Designing an antibody Fv against Gar1

An arginine stands out at this site on Gar1, the H/ACA RNA-protein complex component from Methanohalophilus. Its long side chain can form salt bridges, donate hydrogen bonds and lie against aromatic rings. Every structure and outcome here is a computed prediction, untested by experiment.

The target sequence: MKRLGVVSHLIGGRKLIVKGSESMAFCNIKDLPRKGSAVLDKKVARIGKVSDIIGPTAQPYIVVKIFSDVPDSKIKSWIREKVYVK

The starting antibody: VH: QVQLVESGGGVVRPGRSLRLSCAASGFTFSTYDMNWVRQAPGKGLEWVAYIKYSGSNKYYRDSVKGRFTISRDDSKNTLYLQMNSLRTEDTAVYYCAREFYPPDSSLYWPYILDVWGLGTTVTVSS VL: DIVMTQSPLSLSVTPGEPASISCRSSQSLQLSPSFTPLDWYLQKPGHSPQLLIYLASRRASGVPDRFSGSGSGTEYTLKISRVEAEDVGVYYCMQGLDLTLTFGQGTKLEIK

Co-folded model of the target and the binder:
Amino acid sequence: MKRLGVVSHLIGGRKLIVKGSESMAFCNIKDLPRKGSAVLDKKVARIGKVSDIIGPTAQPYIVVKIFSDVPDSKIKSWIREKVYVK
Amino acid sequence: QVQLVESGGGVVRPGRSLRLSCAASGFTFSTYDMNWVRQAPGKGLEWVAYIKYSGSNKYYRDSVKGRFTISRDDSKNTLYLQMNSLRTEDTAVYYCAREFYPPDSSLYWPYILDVWGLGTTVTVSS
Amino acid sequence: DIVMTQSPLSLSVTPGEPASISCRSSQSLQLSPSFTPLDWYLQKPGHSPQLLIYLASRRASGVPDRFSGSGSGTEYTLKISRVEAEDVGVYYCMQGLDLTLTFGQGTKLEIK
Repeated sequence: MKRLGVVSHLIGGRKLIVKGSESMAFCNIKDLPRKGSAVLDKKVARIGKVSDIIGPTAQPYIVVKIFSDVPDSKIKSWIREKVYVK
Repeated sequence: QVQLVESGGGVVRPGRSLRLSCAASGFTFSTYDMNWVRQAPGKGLEWVAYIKYSGSNKYYRDSVKGRFTISRDDSKNTLYLQMNSLRTEDTAVYYCAREFYPPDSSLYWPYILDVWGLGTTVTVSS
Repeated sequence: DIVMTQSPLSLSVTPGEPASISCRSSQSLQLSPSFTPLDWYLQKPGHSPQLLIYLASRRASGVPDRFSGSGSGTEYTLKISRVEAEDVGVYYCMQGLDLTLTFGQGTKLEIK
């Protein structure tokens, strides 16, 4: 698993904002997470998939659409936690 | 009634240590993320440290990393700040603050400090 | 760190008149059209801070509707439609975009 970053926020539409890791700053577009990539927590539990990458190239933010079958009570556990892509 | 009360402030020389406590009441402390914020005399607010409700993650402002440790004891409804190697620039009123968890938090999780303690004064001088 | 800059630093207002306080961030705080993690706090003399506005424009519980927040991108404004004596104190904006929270330097509001 490759580290994506740290979850900073839950925004409307069941989307998590992930502050991208320092390794993503100014990286090549092919090394950025691709839309549709599965996002996992530290226990390899499914969170959602990458839906967008936003923010400046010096600090990318990754938008993650949470899977519809993930219960709302689980989401709090990911705030300010490291998350990963395969 | 929701309340946060800090204690443990005092006057100390540089290089010494203090431990601040924040007693919480009127809410389920174990479900809330907590922060310390300080205010130097005649100055503005400065965020110091954060701890997740589970205790699993902590963040610090750079100027206190390695010197300060935030912790919590949910059985005592108490937040702590261990301050080591104190410097004159650490002189401030220290507030504990609760992060807001909105009733429909499944939609949003904004960083909001909705309840603040009364503050405890730390003076570091030689 | 994201730098928050307030203006003015001091404001003297006749009771019943409007007041406006500006806050500028060193980078955009707006993550989506509906999500802007910018808060306003009031510290009355001799008291701890209290939350006024969150997410740029939402009033906290018990905050009078004469307080309003607006803005987007890097520019935010707190307005008081009719200043009352109880509004005296220091107003702070705070950004919640980054994991390291930062406040503006504060704006002292006084009554003439």

Numbering runs sequentially along each chain. Antibody residues are marked VH or VL, and unmarked residues belong to Gar1.

At the start, that arginine, R80, pairs with VH D33 and VH E99 and rests against VH Y50 and VH Y59. Nearby, K76 meets heavy-chain aromatics, while the light chain covers strand residues including H9, I11 and K19. Each round mutates the best design so far, the parent sequence.

Round 1. Is it true that VH S106->N, VL L97->W and VL D98->Q would leave binding unaffected?

Result: No, predicted binding drops sharply. In the parent sequence, VL L97 lies against Y61, VL D98 pairs with K19, and VH S106 only grazes L10. The variant cannot be placed reliably, so crowding by tryptophan and loss of the charge pair are only possible causes.

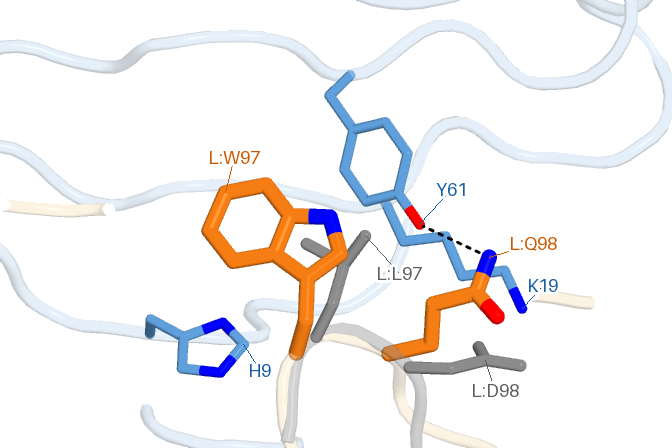
VL L97->W and VL D98->Q near H9, K19 and Y61, with old side chains gray, new ones orange and target residues blue. Each close-up shows one of several predicted models, with close polar atoms joined by dashes; the text counts only contacts that most of the models share.

Round 2. Can you say whether VL L99->G raises binding?

Result: It doesn't; it lowers predicted binding. This CDR-L3 leucine covers V6, S8 and K19, whereas glycine makes no lasting contact. New packing by VH P110 and VL D98 apparently cannot compensate.

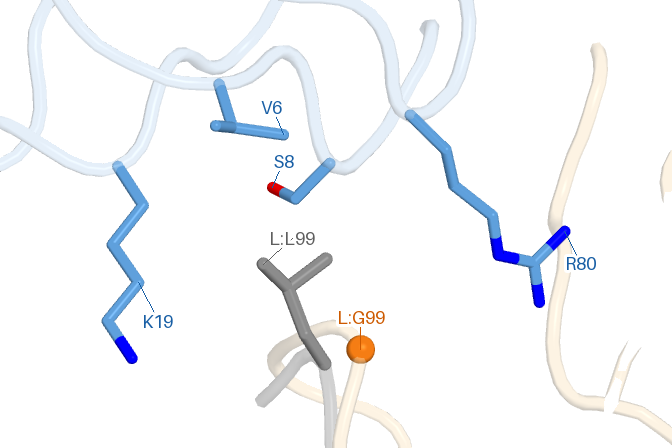
VL L99->G beside V6, S8, K19 and R80.

Round 3. Could VH S106->K, VH Y111->G and VL D98->Y weaken the interaction?

Result: Yes, they are predicted to weaken it greatly. Glycine removes a tyrosine that hydrogen-bonds to the S8 backbone and leans on S8, H9 and R80. The acidic partner of K19 goes too. No dependable pose emerges, and no single mutation can be blamed.

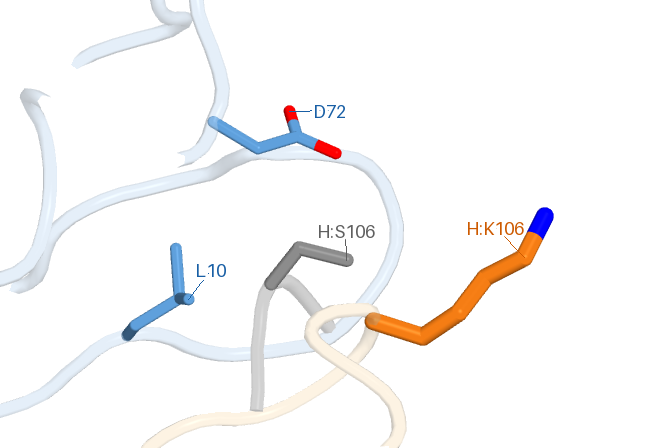
VH S106->K near L10 and D72, overlaid on the parent's pose.

Round 4. Which direction does binding move with VH Y101->Q, VH S106->D and VH W109->N?

Result: Nowhere; predicted binding stays about flat, and the parent sequence stands. CDR-H3 gives up aromatic packing against K76 and I79, while the aspartate skims L10 through G12. VH L107 gains contact with I11, perhaps offsetting the loss.

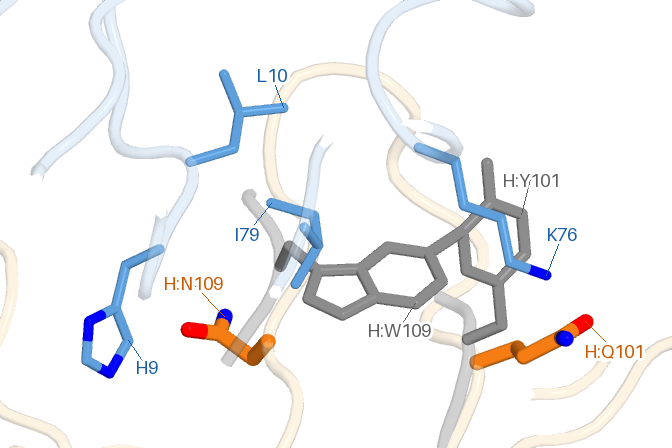
VH W109->N and VH Y101->Q with H9, L10, K76 and I79.

Round 5. Is this binder improved by VL L31->Q?

Result: It appears not; modelled binding is far worse. This CDR-L1 leucine sits against I17 and I54. The variant has no trustworthy pose, but a polar amide plausibly suits those hydrophobic side chains poorly.

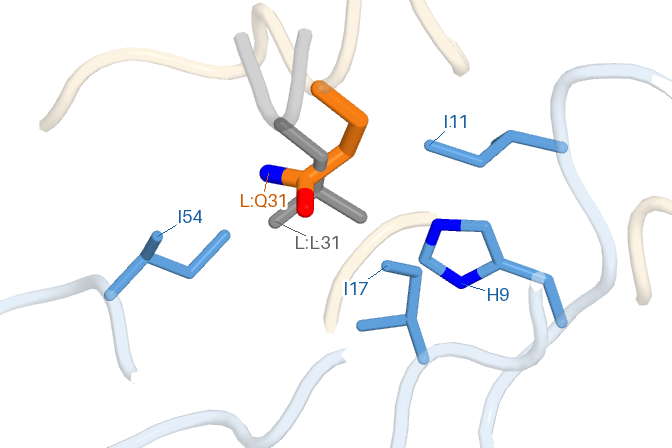
VL L31->Q near H9, I11, I17 and I54.

Round 6. Is it true that VH K52->Y would leave binding unaffected?

Result: No, computed binding falls steeply. The CDR-H2 lysine forms a salt bridge with E81 and hydrogen-bonds to the backbone of S77 and I79. Where the variant sits is uncertain, but a neutral ring probably cannot do the work of that charged amino group.

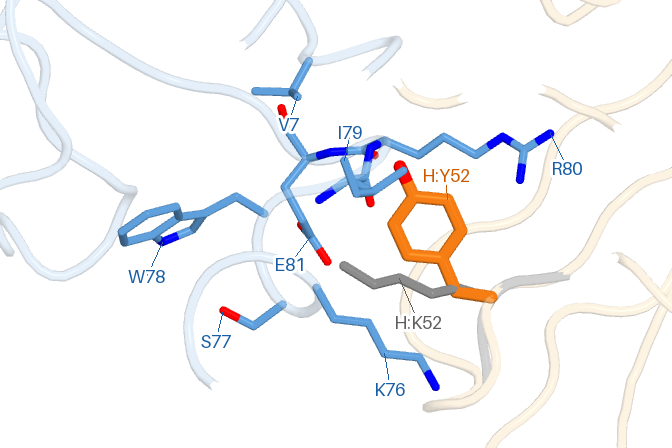
VH K52->Y near S77, I79 and E81, overlaid on the parent's pose.

Round 7. Would you say VH E99->Y, VH Y108->L and VL F35->D raise binding?

Result: They don't; predicted binding is much lower. VH Y99 hydrogen-bonds to R80, but the arginine loses its salt bridges and its hydrogen bond to VH Y50. VH L108 reaches I11, while VL D35 keeps I11 and lets go of H9. Disruption around either R80 or H9 could be responsible.

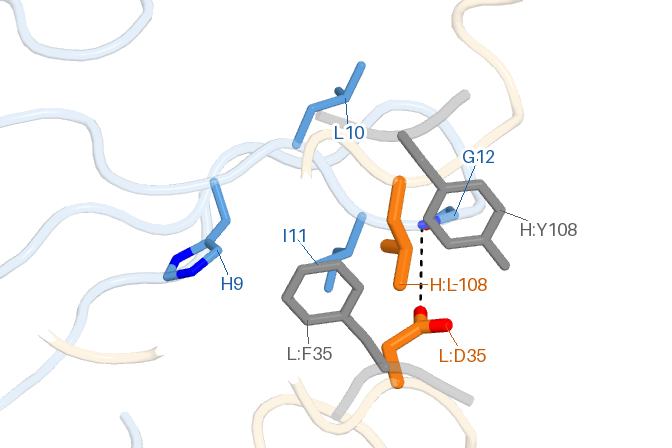
VH Y108->L and VL F35->D beside H9, L10, I11 and G12.

Round 8. Could VL L97->D weaken the interaction?

Result: Yes, it is expected to weaken it. Leucine rests on Y61, whereas aspartate finds no stable partner. Neighboring packing against H9 and I17 also slips, suggesting that this nonpolar contact helps seat the antibody.

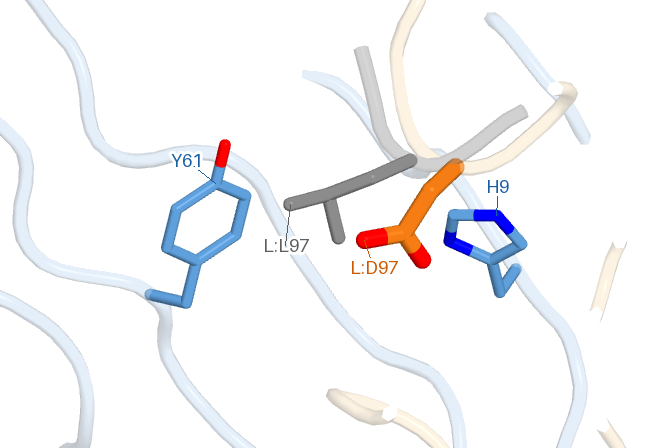
VL L97->D with H9 and Y61.

Round 9. Which way does binding move with VH Y50->D, VL L31->Y and VL S32->W?

Result: Far downward, in the prediction. VH Y50 had offered R80 a ring and a hydrogen bond, and CDR-L1 must now fit larger side chains near I11, I17 and I54. Without a reliable pose, the cause stays open.

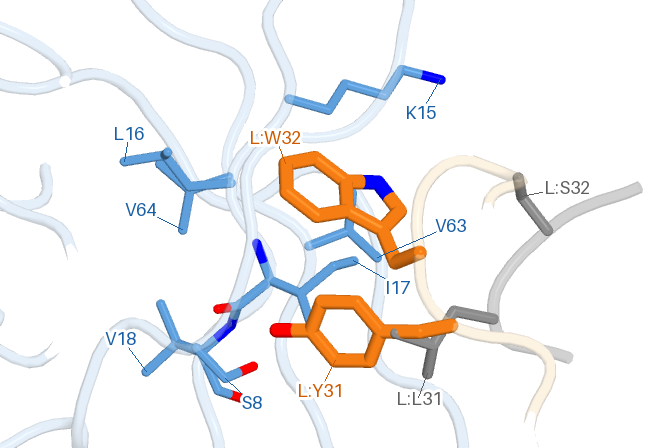
VL L31->Y and VL S32->W near S8, K15, I17 and V63, overlaid on the parent's pose.

Round 10. Is this binder improved by VH Y111->I?

Result: It appears so; predicted binding rises, and the mutation joins the parent sequence. In CDR-H3, isoleucine keeps the packing against H9 and R80 but gives up S8, hydrogen bond included. A compact hydrophobic side chain may fit better here, although the contacts alone do not explain the gain.

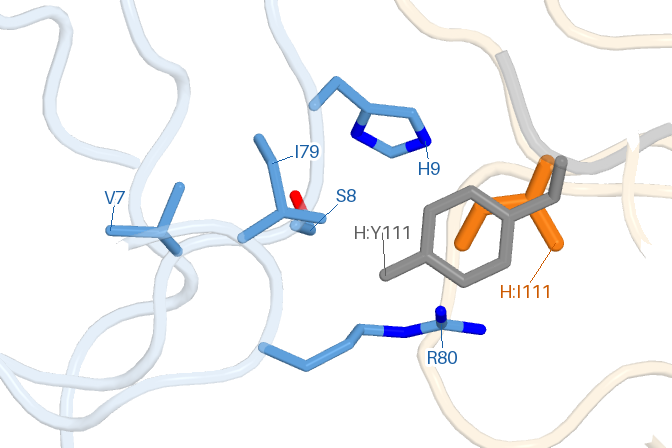
VH Y111->I among S8, H9 and R80.

Round 11. Is it true that VL F35->Y would leave binding unaffected?

Result: Yes, modelled binding is essentially unaffected, so phenylalanine stays. Both rings cover H9 and I11. Tyrosine adds a hydrogen bond to H9, which may merely repay the cost of taking its hydroxyl out of water.

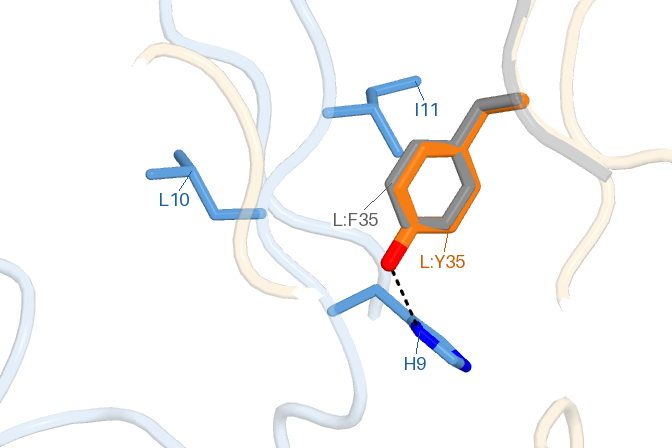
VL F35->Y beside H9, L10 and I11.

Round 12. Can you say whether VH D33->S, VH N57->I and VH W109->N raise binding?

Result: They don't; predicted binding is about level, and none is kept. Serine drops a salt bridge to R80, and isoleucine trades a hydrogen bond to the R80 backbone for contact with E81. Asparagine leaves K76 but still meets L10 and I79. R80 seems able to spare this acidic partner.

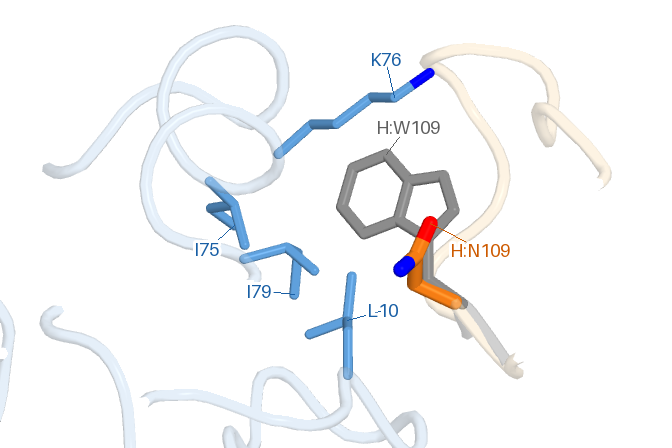
VH W109->N near L10, I75, K76 and I79.

Round 13. Could VH W109->N alone weaken the interaction?

Result: Unlikely; computed binding stays similar, and the parent sequence is unchanged. Tryptophan's packing against L10, K76 and I79 disappears, while the backbone-to-backbone hydrogen bond with L10 survives. The large ring therefore looks dispensable.

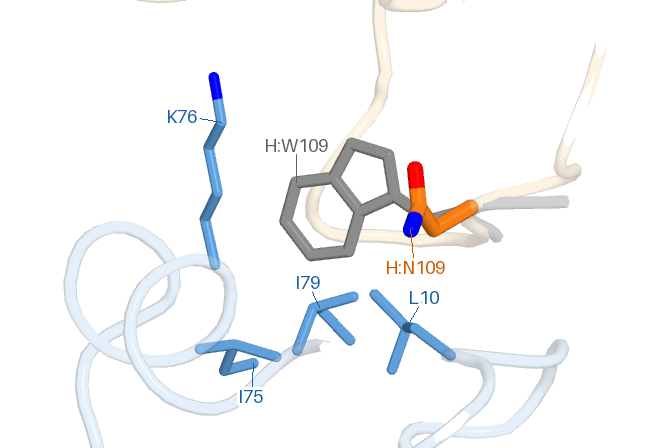
VH W109->N with L10, K76 and I79.

Round 14. Which direction does binding move with VH E99->D, VH S106->N and VL P37->L?

Result: Steeply downward, as modelled. The shorter acid still pairs with R80, asparagine makes no lasting contact, and leucine settles against H9. Elsewhere, VH D33 loses R80 and VH L107 loses its backbone bond to G12. Shortening the acid or replacing proline might shift the loops, but the contacts hardly explain so large a drop.

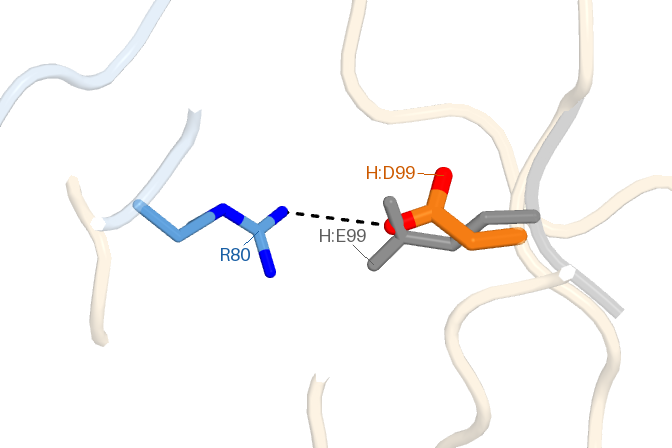
VH E99->D beside R80.

Round 15. Is this binder improved by VH S106->K, VL G96->H and VL D98->M?

Result: It appears not; predicted binding worsens greatly. Lysine only brushes G12, and histidine adds a hydrogen bond to H9. Methionine lies along K19 in place of the salt bridge. Losing that charge pair is a plausible cause, shared with rounds 1 and 3, though none of these isolates it.

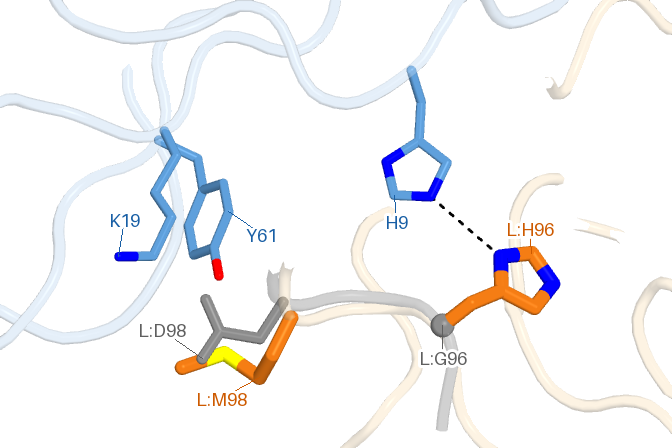
VL D98->M and VL G96->H near H9, K19 and Y61.

Round 16. Is it true that VH Y108->E would leave binding unaffected?

Result: No, binding is predicted to rise, and the mutation is carried forward. Tyrosine lay against I11, whereas glutamate only skirts L10 through G12, and the backbone bond from VH L107 to G12 is lost. These contacts do not explain the gain; perhaps an acid suits the generally basic surface.

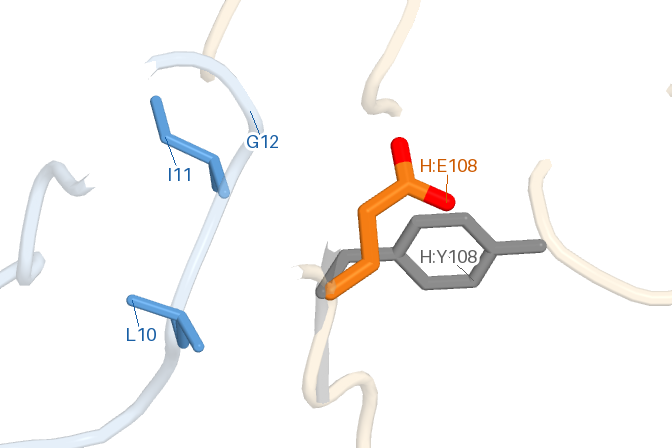
VH Y108->E beside L10, I11 and G12.

Round 17. Would you say VH D33->S, VH L107->G and VH W109->F raise binding?

Result: They do, in the prediction, and all are kept. Serine gives up its position's salt bridge to R80, and phenylalanine preserves tryptophan's contacts with L10, K76 and I79. Glycine replaces a loosely touching leucine and bonds backbone to backbone with G13. K76 gains a salt bridge with VH D104 and a hydrogen bond to the VH P102 backbone. Glycine may let CDR-H3 settle differently, but the credit belongs to the set.

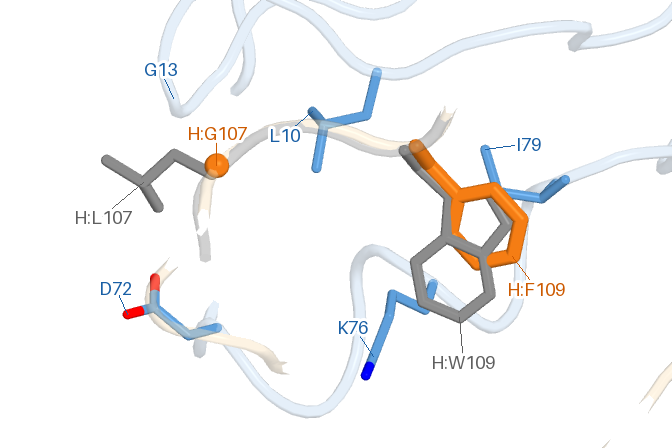
VH W109->F and VH L107->G with L10, G13, K76 and I79.

The best design carries VH D33->S, VH L107->G, VH Y108->E, VH W109->F and VH Y111->I, with VL unchanged. It is predicted to bind far better than the start, with a confidently modelled interface.

Its sequence: VH: QVQLVESGGGVVRPGRSLRLSCAASGFTFSTYSMNWVRQAPGKGLEWVAYIKYSGSNKYYRDSVKGRFTISRDDSKNTLYLQMNSLRTEDTAVYYCAREFYPPDSSGEFPIILDVWGLGTTVTVSS VL: DIVMTQSPLSLSVTPGEPASISCRSSQSLQLSPSFTPLDWYLQKPGHSPQLLIYLASRRASGVPDRFSGSGSGTEYTLKISRVEAEDVGVYYCMQGLDLTLTFGQGTKLEIK

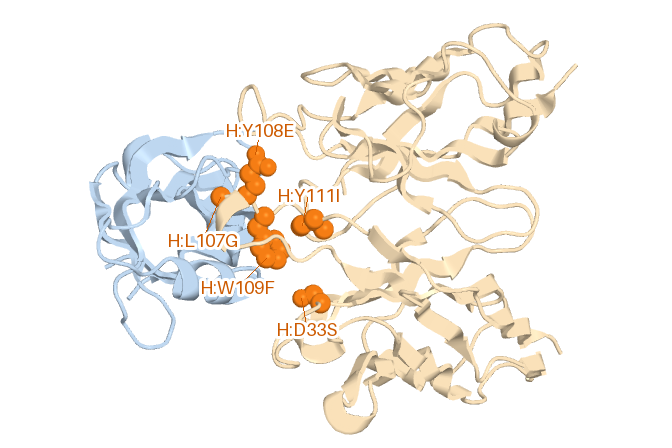
The final complex, with Gar1 pale blue, the antibody pale orange and side chains that differ from the start as orange spheres.

So what does Gar1 want from a binder? Around R80, the predictions favor glutamate at VH 99, tyrosines at VH 50 and VH 59, and isoleucine over tyrosine at VH 111, though only that last choice was tested alone. They favor lysine at VH 52 for E81 and the nearby backbone, and leucines at VL 31, VL 97 and VL 99 against I17, Y61 and V6. An aromatic ring at VL 35 and an acid at VL 98 also look worth keeping, on evidence from combined mutations.

CDR-H3 has more freedom. The predictions favor glutamate at VH 108 and a loop that meets the backbone of L10 and G13 while offering K76 an acid, and they tolerate a smaller side chain at VH 109. They argue against stripping the light-chain leucines or making them polar, swapping VH K52 for a ring, or leaving R80 and K19 without acidic partners.